# A nanobody against a DUF3168 domain protein

The starting design was a 118-residue nanobody, modelled against the strands and adjoining loops of a DUF3168 domain-containing protein from *Lichenihabitans psoromatis*.

Target: MIEPTYALQVAMTAALKAGQGVGAPLFDRVPVTTPDPYVSLGDHRFVPAAADCLDRLGAVHSTLHVFSTAYGSKEARAIAGAIIDRLDHAVIDLGPDWGAIEIAFTGSRIVPEPDGKTSHVVITFTTLLDPA

Starting nanobody: QVQLVESGGGLVQPGGSLRLSCVDSRSSFDYSFMNWYRQAPGKERELVAALGSRGGTIYADSVKGRFTISRDNAKNTVYLQMRDLKPEDTAVYYCNLLDRRTRRRLPWGQGTQVTVSS

Structure prediction before any mutation:
Amino acid sequence: MIEPTYALQVAMTAALKAGQGVGAPLFDRVPVTTPDPYVSLGDHRFVPAAADCLDRLGAVHSTLHVFSTAYGSKEARAIAGAIIDRLDHAVIDLGPDWGAIEIAFTGSRIVPEPDGKTSHVVITFTTLLDPA
Amino acid sequence: QVQLVESGGGLVQPGGSLRLSCVDSRSSFDYSFMNWYRQAPGKERELVAALGSRGGTIYADSVKGRFTISRDNAKNTVYLQMRDLKPEDTAVYYCNLLDRRTRRRLPWGQGTQVTVSS
């Protein structure tokens, strides 16, 4: 079983960087002194297809995080919107092991931060996989 | 049993055109991710074209500009319009549908043979 999460992350990064980008730099692993705004995108969870003869597809569940200290939540919400616009229903070729896939937006929420001034948006996606 | 039915293949000369069809008697195309694959003798099945549930498309480099994937939700049909056919396009063509609501792939059908020969 070829593990798909790195290939998916590379493809997501390309989609998010296209054109004018999403309004913030993207990180797999956020450096300690990273200035905001930024996007953390390295959180993927692969669930293989069930082994029990059910005809159910495997999936990758991806979580992206937007951080901003601009006044209010406007900047963070704008970056999240750009992320959703670029990834939701995106059709991507993951190569010969995984073929074509379509990313689905599954939800977003704002999470309060202890400092009272950082806006943090959590955005989730699911990608169904049909191994070639 | 539910099965995709591919049709529209045949023997054509180089430069010719064909339109392949794929029909599923069940409805739900609104939530489906749709693909065409092909398999030439002695080779693995390869992606030809994909159509997302909201109209995004991708094509294999070998067919860009010559092939177009589309769908007609009223007829529960996905199409592959093939133009400027070449001998290397000779293969059995299969459609594939993934249903995002149920997280299931429909079983492969028998495919439709396309032969491009002078």

Its CDR1 and CDR2 loops covered target Val91 and Ala100 and made hydrogen bonds to target His89 and Glu102. Arginine-rich CDR3 reached toward target Asp55, Leu57, Leu128 and Asp130. Numbering runs sequentially along each chain, without an antibody scheme.

Every structure and outcome here came from prediction, and binding was never measured. Each candidate mutated the running best and was compared with it. Residues belong to the nanobody unless marked as the target's.

## Phenylalanine 33 to tryptophan, glycine 56 to tyrosine

Phe33, in CDR1, rested on target Val91, Ala100, Ile101 and Glu102, while Gly56, in CDR2, grazed target Val91. The candidate ranked far lower and had no reliable placement. Either larger ring may have crowded the interface.

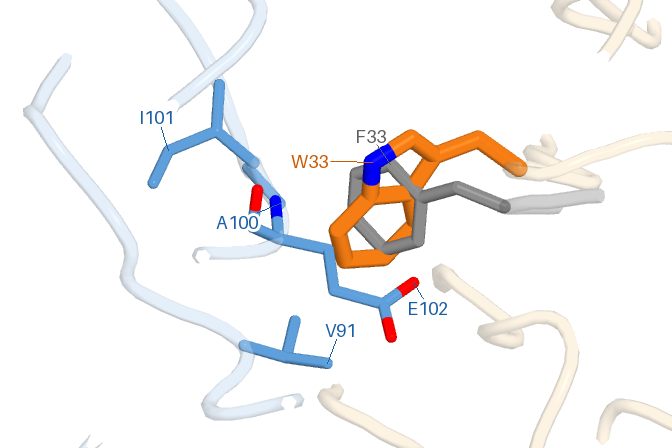
Phenylalanine 33 to tryptophan beside target Val91, Ala100, Ile101 and Glu102, with the old side chain gray, the new orange and the target blue. Each close-up shows one of several predicted models, with close polar atoms joined by dashes; the text goes by what most predictions agree on, which may be fewer bonds.

## Asparagine 35 to methionine, serine 53 to proline

Asn35, in CDR1, brushed target Ala100, and Ser53, in CDR2, hydrogen-bonded to target His89 and Glu102. This pair came out far behind in the prediction, with no dependable pose. Proline lacks serine's hydroxyl and backbone NH, a plausible cost, though methionine may have contributed.

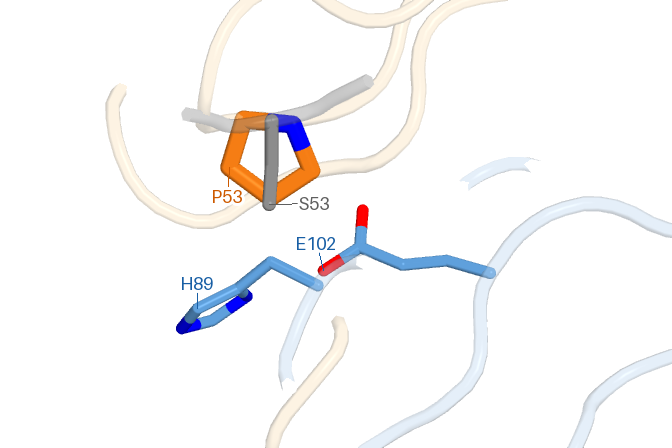
Serine 53 to proline, with target His89 and Glu102.

## Asparagine 35 to glycine

Here only Asn35, at the fringe of target Ala100, changed. The result was a much poorer predicted binder that the model could not place. So faint a contact hardly explained that; perhaps asparagine supported the nanobody's own structure.

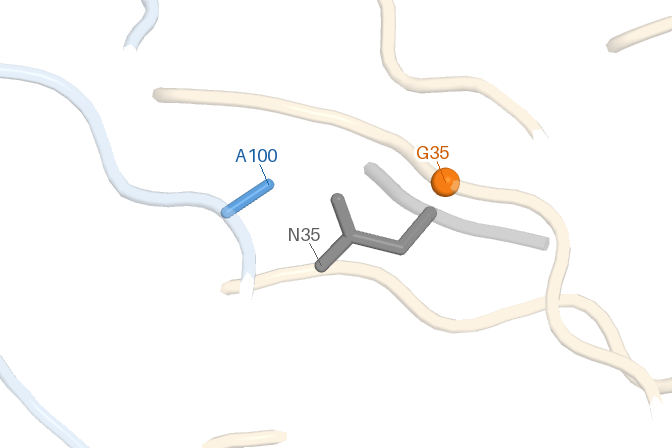
Asparagine 35 to glycine, with target Ala100.

## Glycine 52 to serine, asparagine 96 to methionine

Gly52, in CDR2, skimmed target Val91 and Glu102, and Asn96, in CDR3, hydrogen-bonded to target Asp130. The candidate was far inferior by the score, its position uncertain. Crowding at 52 or the loss of a polar group at 96 could have been responsible.

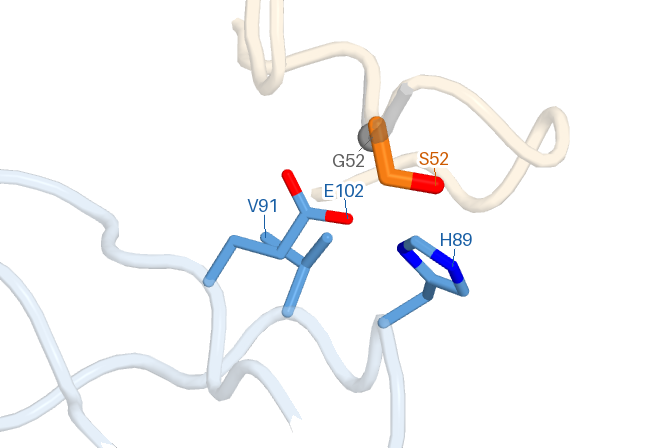
Glycine 52 to serine, with target His89, Val91 and Glu102.

## Glycine 56 to isoleucine

Gly56 had no side chain to offer nearby target Val91. The mutant ranked higher and became the running best. Ile56 lay against target His89 and Val91, probably burying nonpolar surface that glycine had left uncovered.

Elsewhere, Tyr37 gained a hydrogen bond to the backbone of target Ala100, and Leu47 reached target Asp93. Ile58 left target Ala100, while Asn96 and Leu98 lost touch with target Asp130.

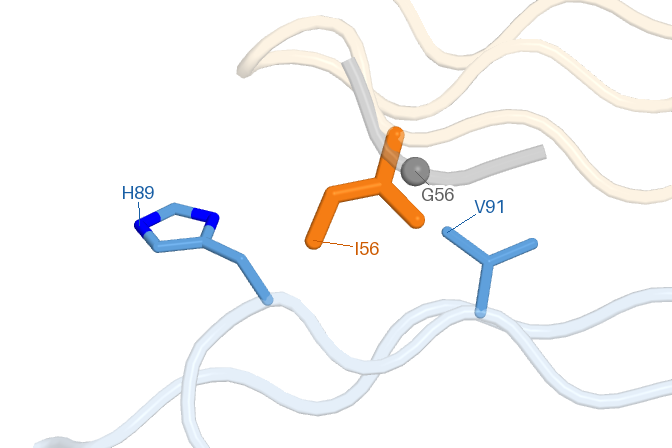
Glycine 56 to isoleucine, with target His89 and Val91.

## Alanine 50 to serine

Ala50, in CDR2, lightly touched target Val91 and Ala100. With serine, the design fell far behind in the prediction and lacked a trustworthy pose. A hydroxyl may have been costly in these nonpolar surroundings.

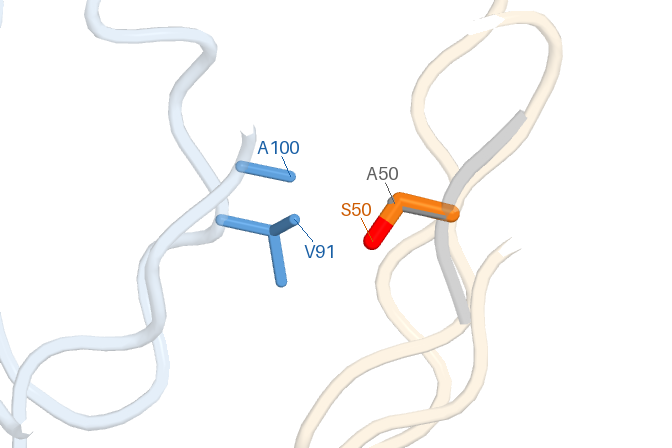
Alanine 50 to serine, overlaid on the earlier pose with target Val91 and Ala100.

## Asparagine 35 to aspartate

Asn35 still only brushed target Ala100. Aspartate ranked far lower, leaving the binding mode unresolved. Since glycine had also fared badly, charge was unlikely to be the whole story, and the amide itself may have mattered.

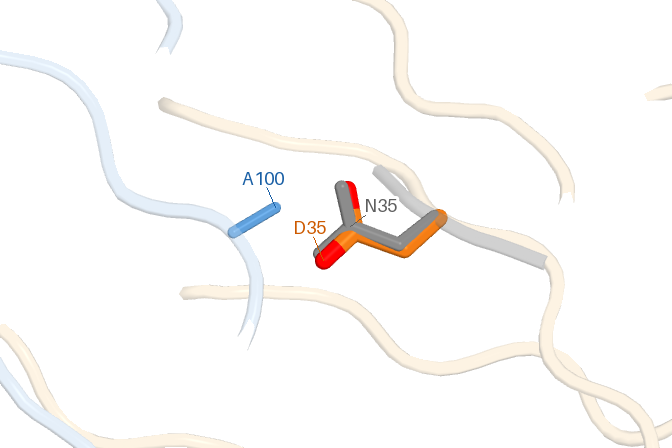
Asparagine 35 to aspartate, overlaid on the earlier pose with target Ala100.

## Phenylalanine 33 to tyrosine, arginine 104 to tryptophan

Phe33 covered the patch around target Ala100. Arg104, in CDR3, formed a salt bridge with target Asp55 but sat near the like charge of target Arg56. The candidate was a far poorer predicted binder, without a credible pose. An awkwardly buried hydroxyl or the loss of that bridge might have contributed.

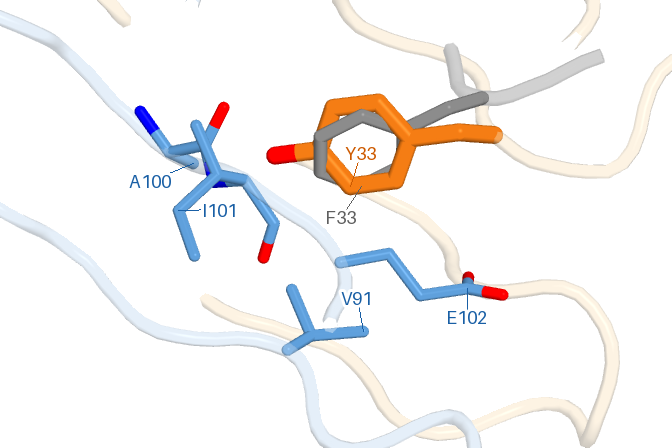
Phenylalanine 33 to tyrosine, with target Val91, Ala100, Ile101 and Glu102.

## Isoleucine 58 to phenylalanine

Ile58, in CDR2, lay along target Val91, Ile92 and Asp93. Phenylalanine was inferior by the score. It kept target Val91 and Asp93 but lost Ile92, although Leu98 regained target Asp130. The flat ring presumably fitted this strand less closely.

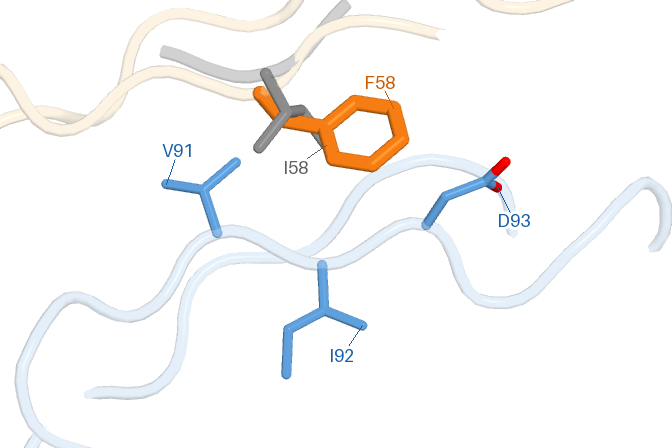
Isoleucine 58 to phenylalanine, with target Val91, Ile92 and Asp93.

## Isoleucine 58 to serine

The same isoleucine, spanning target Val91 to Asp93, was exchanged for something small and polar. This candidate ranked lower. Ser58 reached only target Val91. With larger and smaller replacements both losing target Ile92, isoleucine's shape seemed to matter.

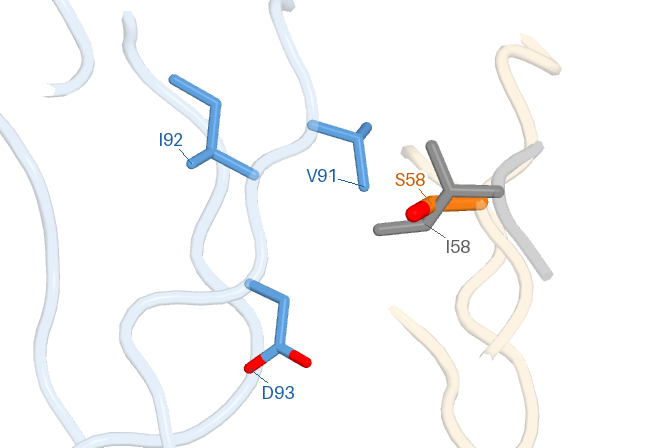
Isoleucine 58 to serine, with target Val91, Ile92 and Asp93.

## Phenylalanine 33 to arginine, arginine 105 to isoleucine

Phe33 sat on the largely nonpolar strand patch. Arg105, in CDR3, paired backbones with target Asp55, touched target Leu57 and formed a salt bridge with target Asp130. The pair came out far behind in the prediction, with no firm placement. Burying one charge and removing another from its partner were both plausible penalties.

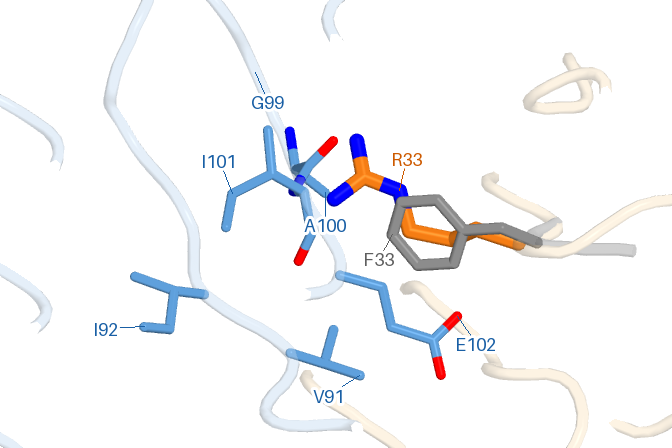
Phenylalanine 33 to arginine, overlaid on the earlier pose with target Val91, Ala100, Ile101 and Glu102.

## Arginine 54 to aspartate, isoleucine 56 to phenylalanine

Both CDR2 residues leaned on target His89, and Ile56 also met target Val91. The candidate was far inferior by the score and could not be placed reliably. Aspartate may have been repelled by nearby acids, or the ring may have been too bulky.

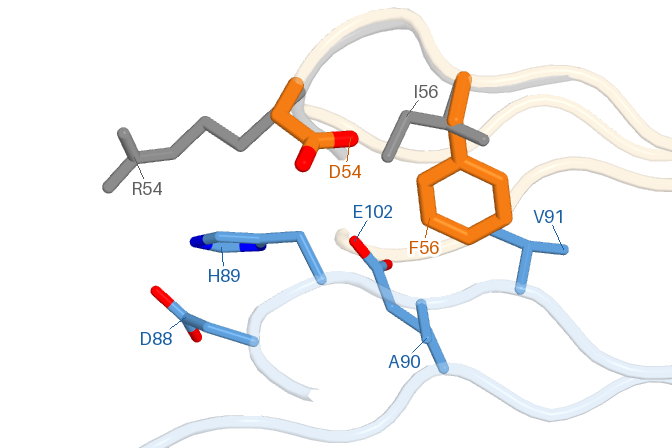
Arginine 54 to aspartate and isoleucine 56 to phenylalanine, overlaid on the earlier pose with target Asp88, His89, Val91 and Glu102.

## Arginine 103 to lysine

Arg103, in CDR3, made a backbone hydrogen bond with target Leu57 and rested against target Leu128. Lysine ranked far lower, with no convincing pose. The charge was preserved, so arginine's reach or flat guanidinium group may have been important.

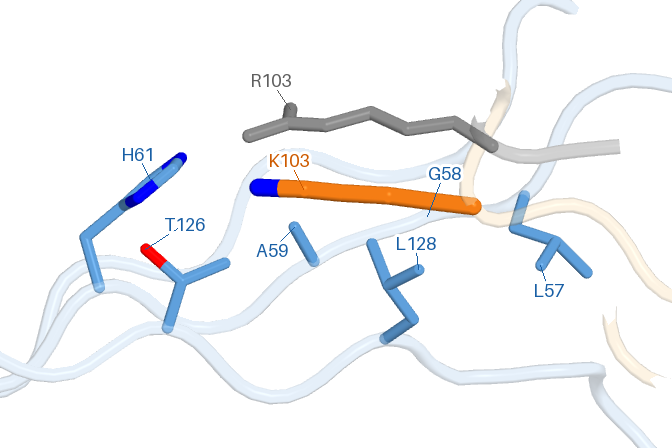
Arginine 103 to lysine, overlaid on the earlier pose with target Leu57, His61, Thr126 and Leu128.

## Arginine 54 to asparagine, arginine 100 to leucine

Arg54 touched target His89, while Arg100, in CDR3, contacted target Leu128 and formed a salt bridge with target Glu102. The candidate was a better predicted binder, and both mutations were carried forward. Asn54 kept target His89, Leu100 kept target Leu128, and Leu98 regained target Asp130. Nonpolar packing may have offset the lost bridge, but neither mutation was tested alone.

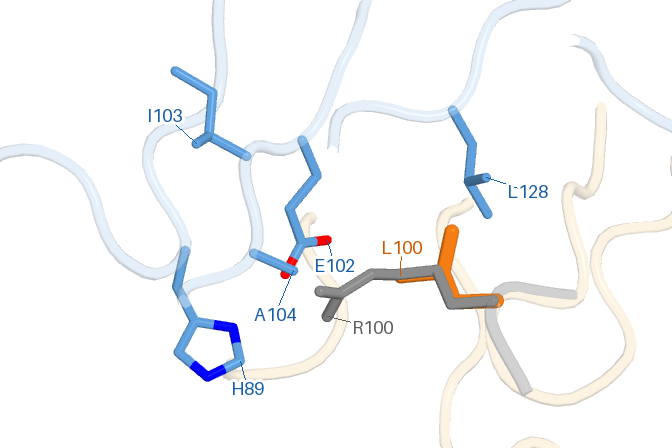
Arginine 100 to leucine, with target His89, Glu102 and Leu128.

## Isoleucine 58 to phenylalanine, arginine 104 to methionine

Ile58 spanned target Val91 to Asp93, and Arg104 touched target Asp55 and Arg56. This combination came out behind in the prediction. Phe58 again missed target Ile92. Met104 kept both neighbors but shed the salt bridge and the like-charge pairing. Phenylalanine alone had already cost ground, so methionine's effect remained unclear.

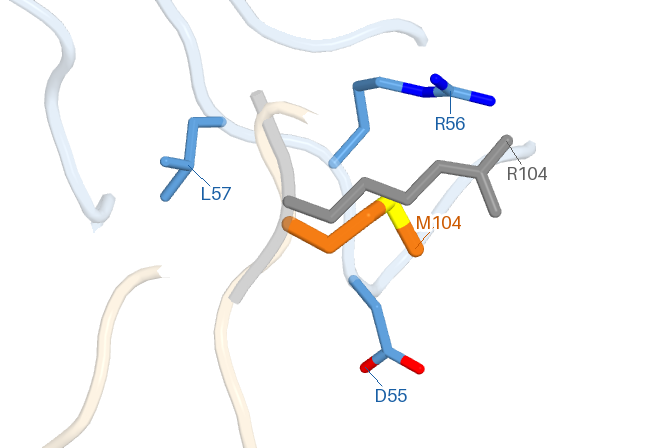
Arginine 104 to methionine, with target Asp55, Arg56 and Leu57.

## Phenylalanine 33 to leucine, serine 53 to threonine

Phe33 contacted target Val91 and Ala100 through Glu102, and Ser53 hydrogen-bonded to target Glu102. The candidate was superior by the score and became the running best.

Leu33 touched only target Ala100 and Ile101. Thr53 kept the bonds to target Glu102, nestled against it and added a hydrogen bond to target His89. Leu100 also reached target Glu102, while Tyr37 lost its bond to target Ala100. The smaller leucine and threonine's extra methyl may have settled the polar contacts, though their shares could not be separated.

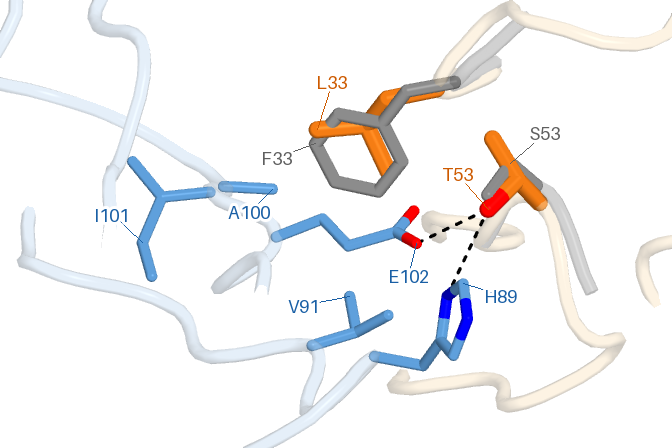
Phenylalanine 33 to leucine and serine 53 to threonine, with target His89, Ala100, Ile101 and Glu102.

## Leucine 98 to phenylalanine, threonine 102 to lysine

In CDR3, Leu98 met target Leu57 and Asp130, and Thr102 grazed target Arg56. The pair ranked lower. Phe98 kept only target Leu57, and Lys102 found no lasting partner. Leu33 gained target Val91, but Arg104 moved off the charge of target Arg56 and lost its bridge to target Asp55, as Arg105 lost its backbone bond there. The loop had probably shifted.

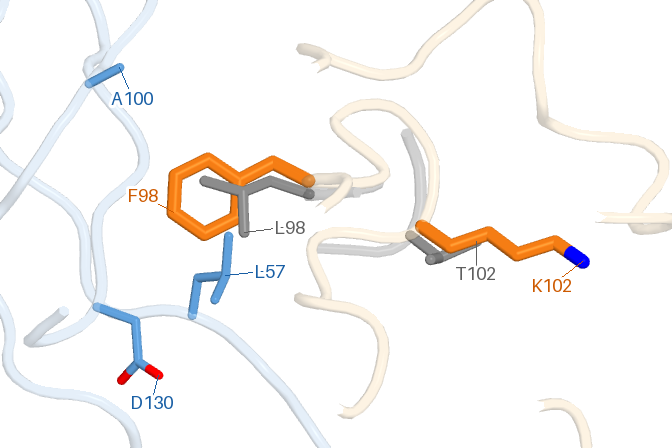
Leucine 98 to phenylalanine and threonine 102 to lysine, with target Leu57, Ala100 and Asp130.

## Leucine 33 to glycine, isoleucine 58 to leucine

Leu33 covered target Ala100 and Ile101, and Ile58 followed target Val91 to Asp93. The candidate was a much poorer predicted binder, its placement uncertain. Glycine may have left a cavity, and leucine's different branching may have fitted less well.

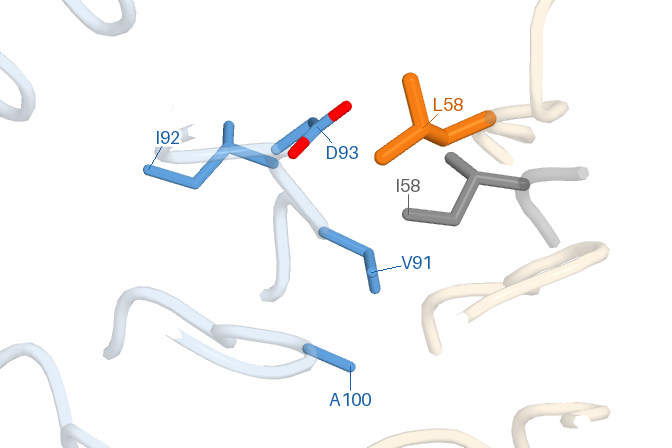
Isoleucine 58 to leucine, with target Val91, Ile92, Asp93 and Ala100.

## What this target wants from a binder

The best design carried Leu33, Thr53, Asn54, Ile56 and Leu100. It ranked far higher than the start, with a confidently predicted interface.

Final nanobody: QVQLVESGGGLVQPGGSLRLSCVDSRSSFDYSLMNWYRQAPGKERELVAALGTNGITIYADSVKGRFTISRDNAKNTVYLQMRDLKPEDTAVYYCNLLDLRTRRRLPWGQGTQVTVSS

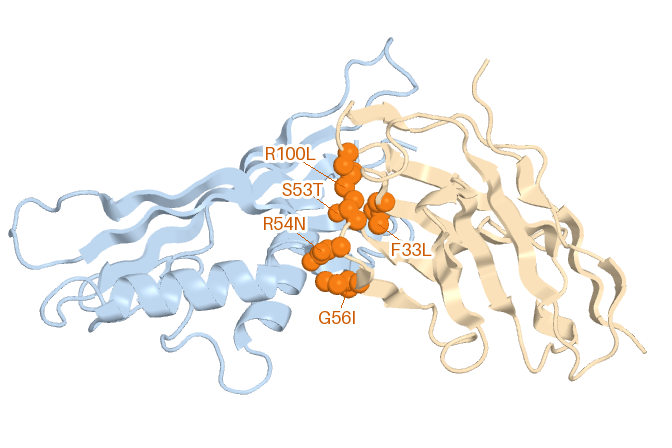
The final complex, with the target pale blue, the nanobody pale orange and the changed side chains as orange spheres.

The predictions favored medium-sized aliphatic side chains over the target's strands: isoleucines at 56 and 58 along target His89 to Asp93, Leu33 and framework Leu47 over target Ala100, and Leu100 beside target Leu128. Target His89 and Glu102 suited a small hydroxyl residue at 53, with neutral asparagine accepted at 54.

At the target's loops, the favored design kept Leu98 against target Leu57, Arg103 against target Leu128, and Arg104 and Arg105 paired with target Asp55 and Asp130.

The predictions argued against replacing Asn35, Ala50, Ile58 or Arg103, even where the contact looked faint or the substitution conservative. Every candidate that introduced a new aromatic side chain also ranked lower, although only position 58 tested that in isolation.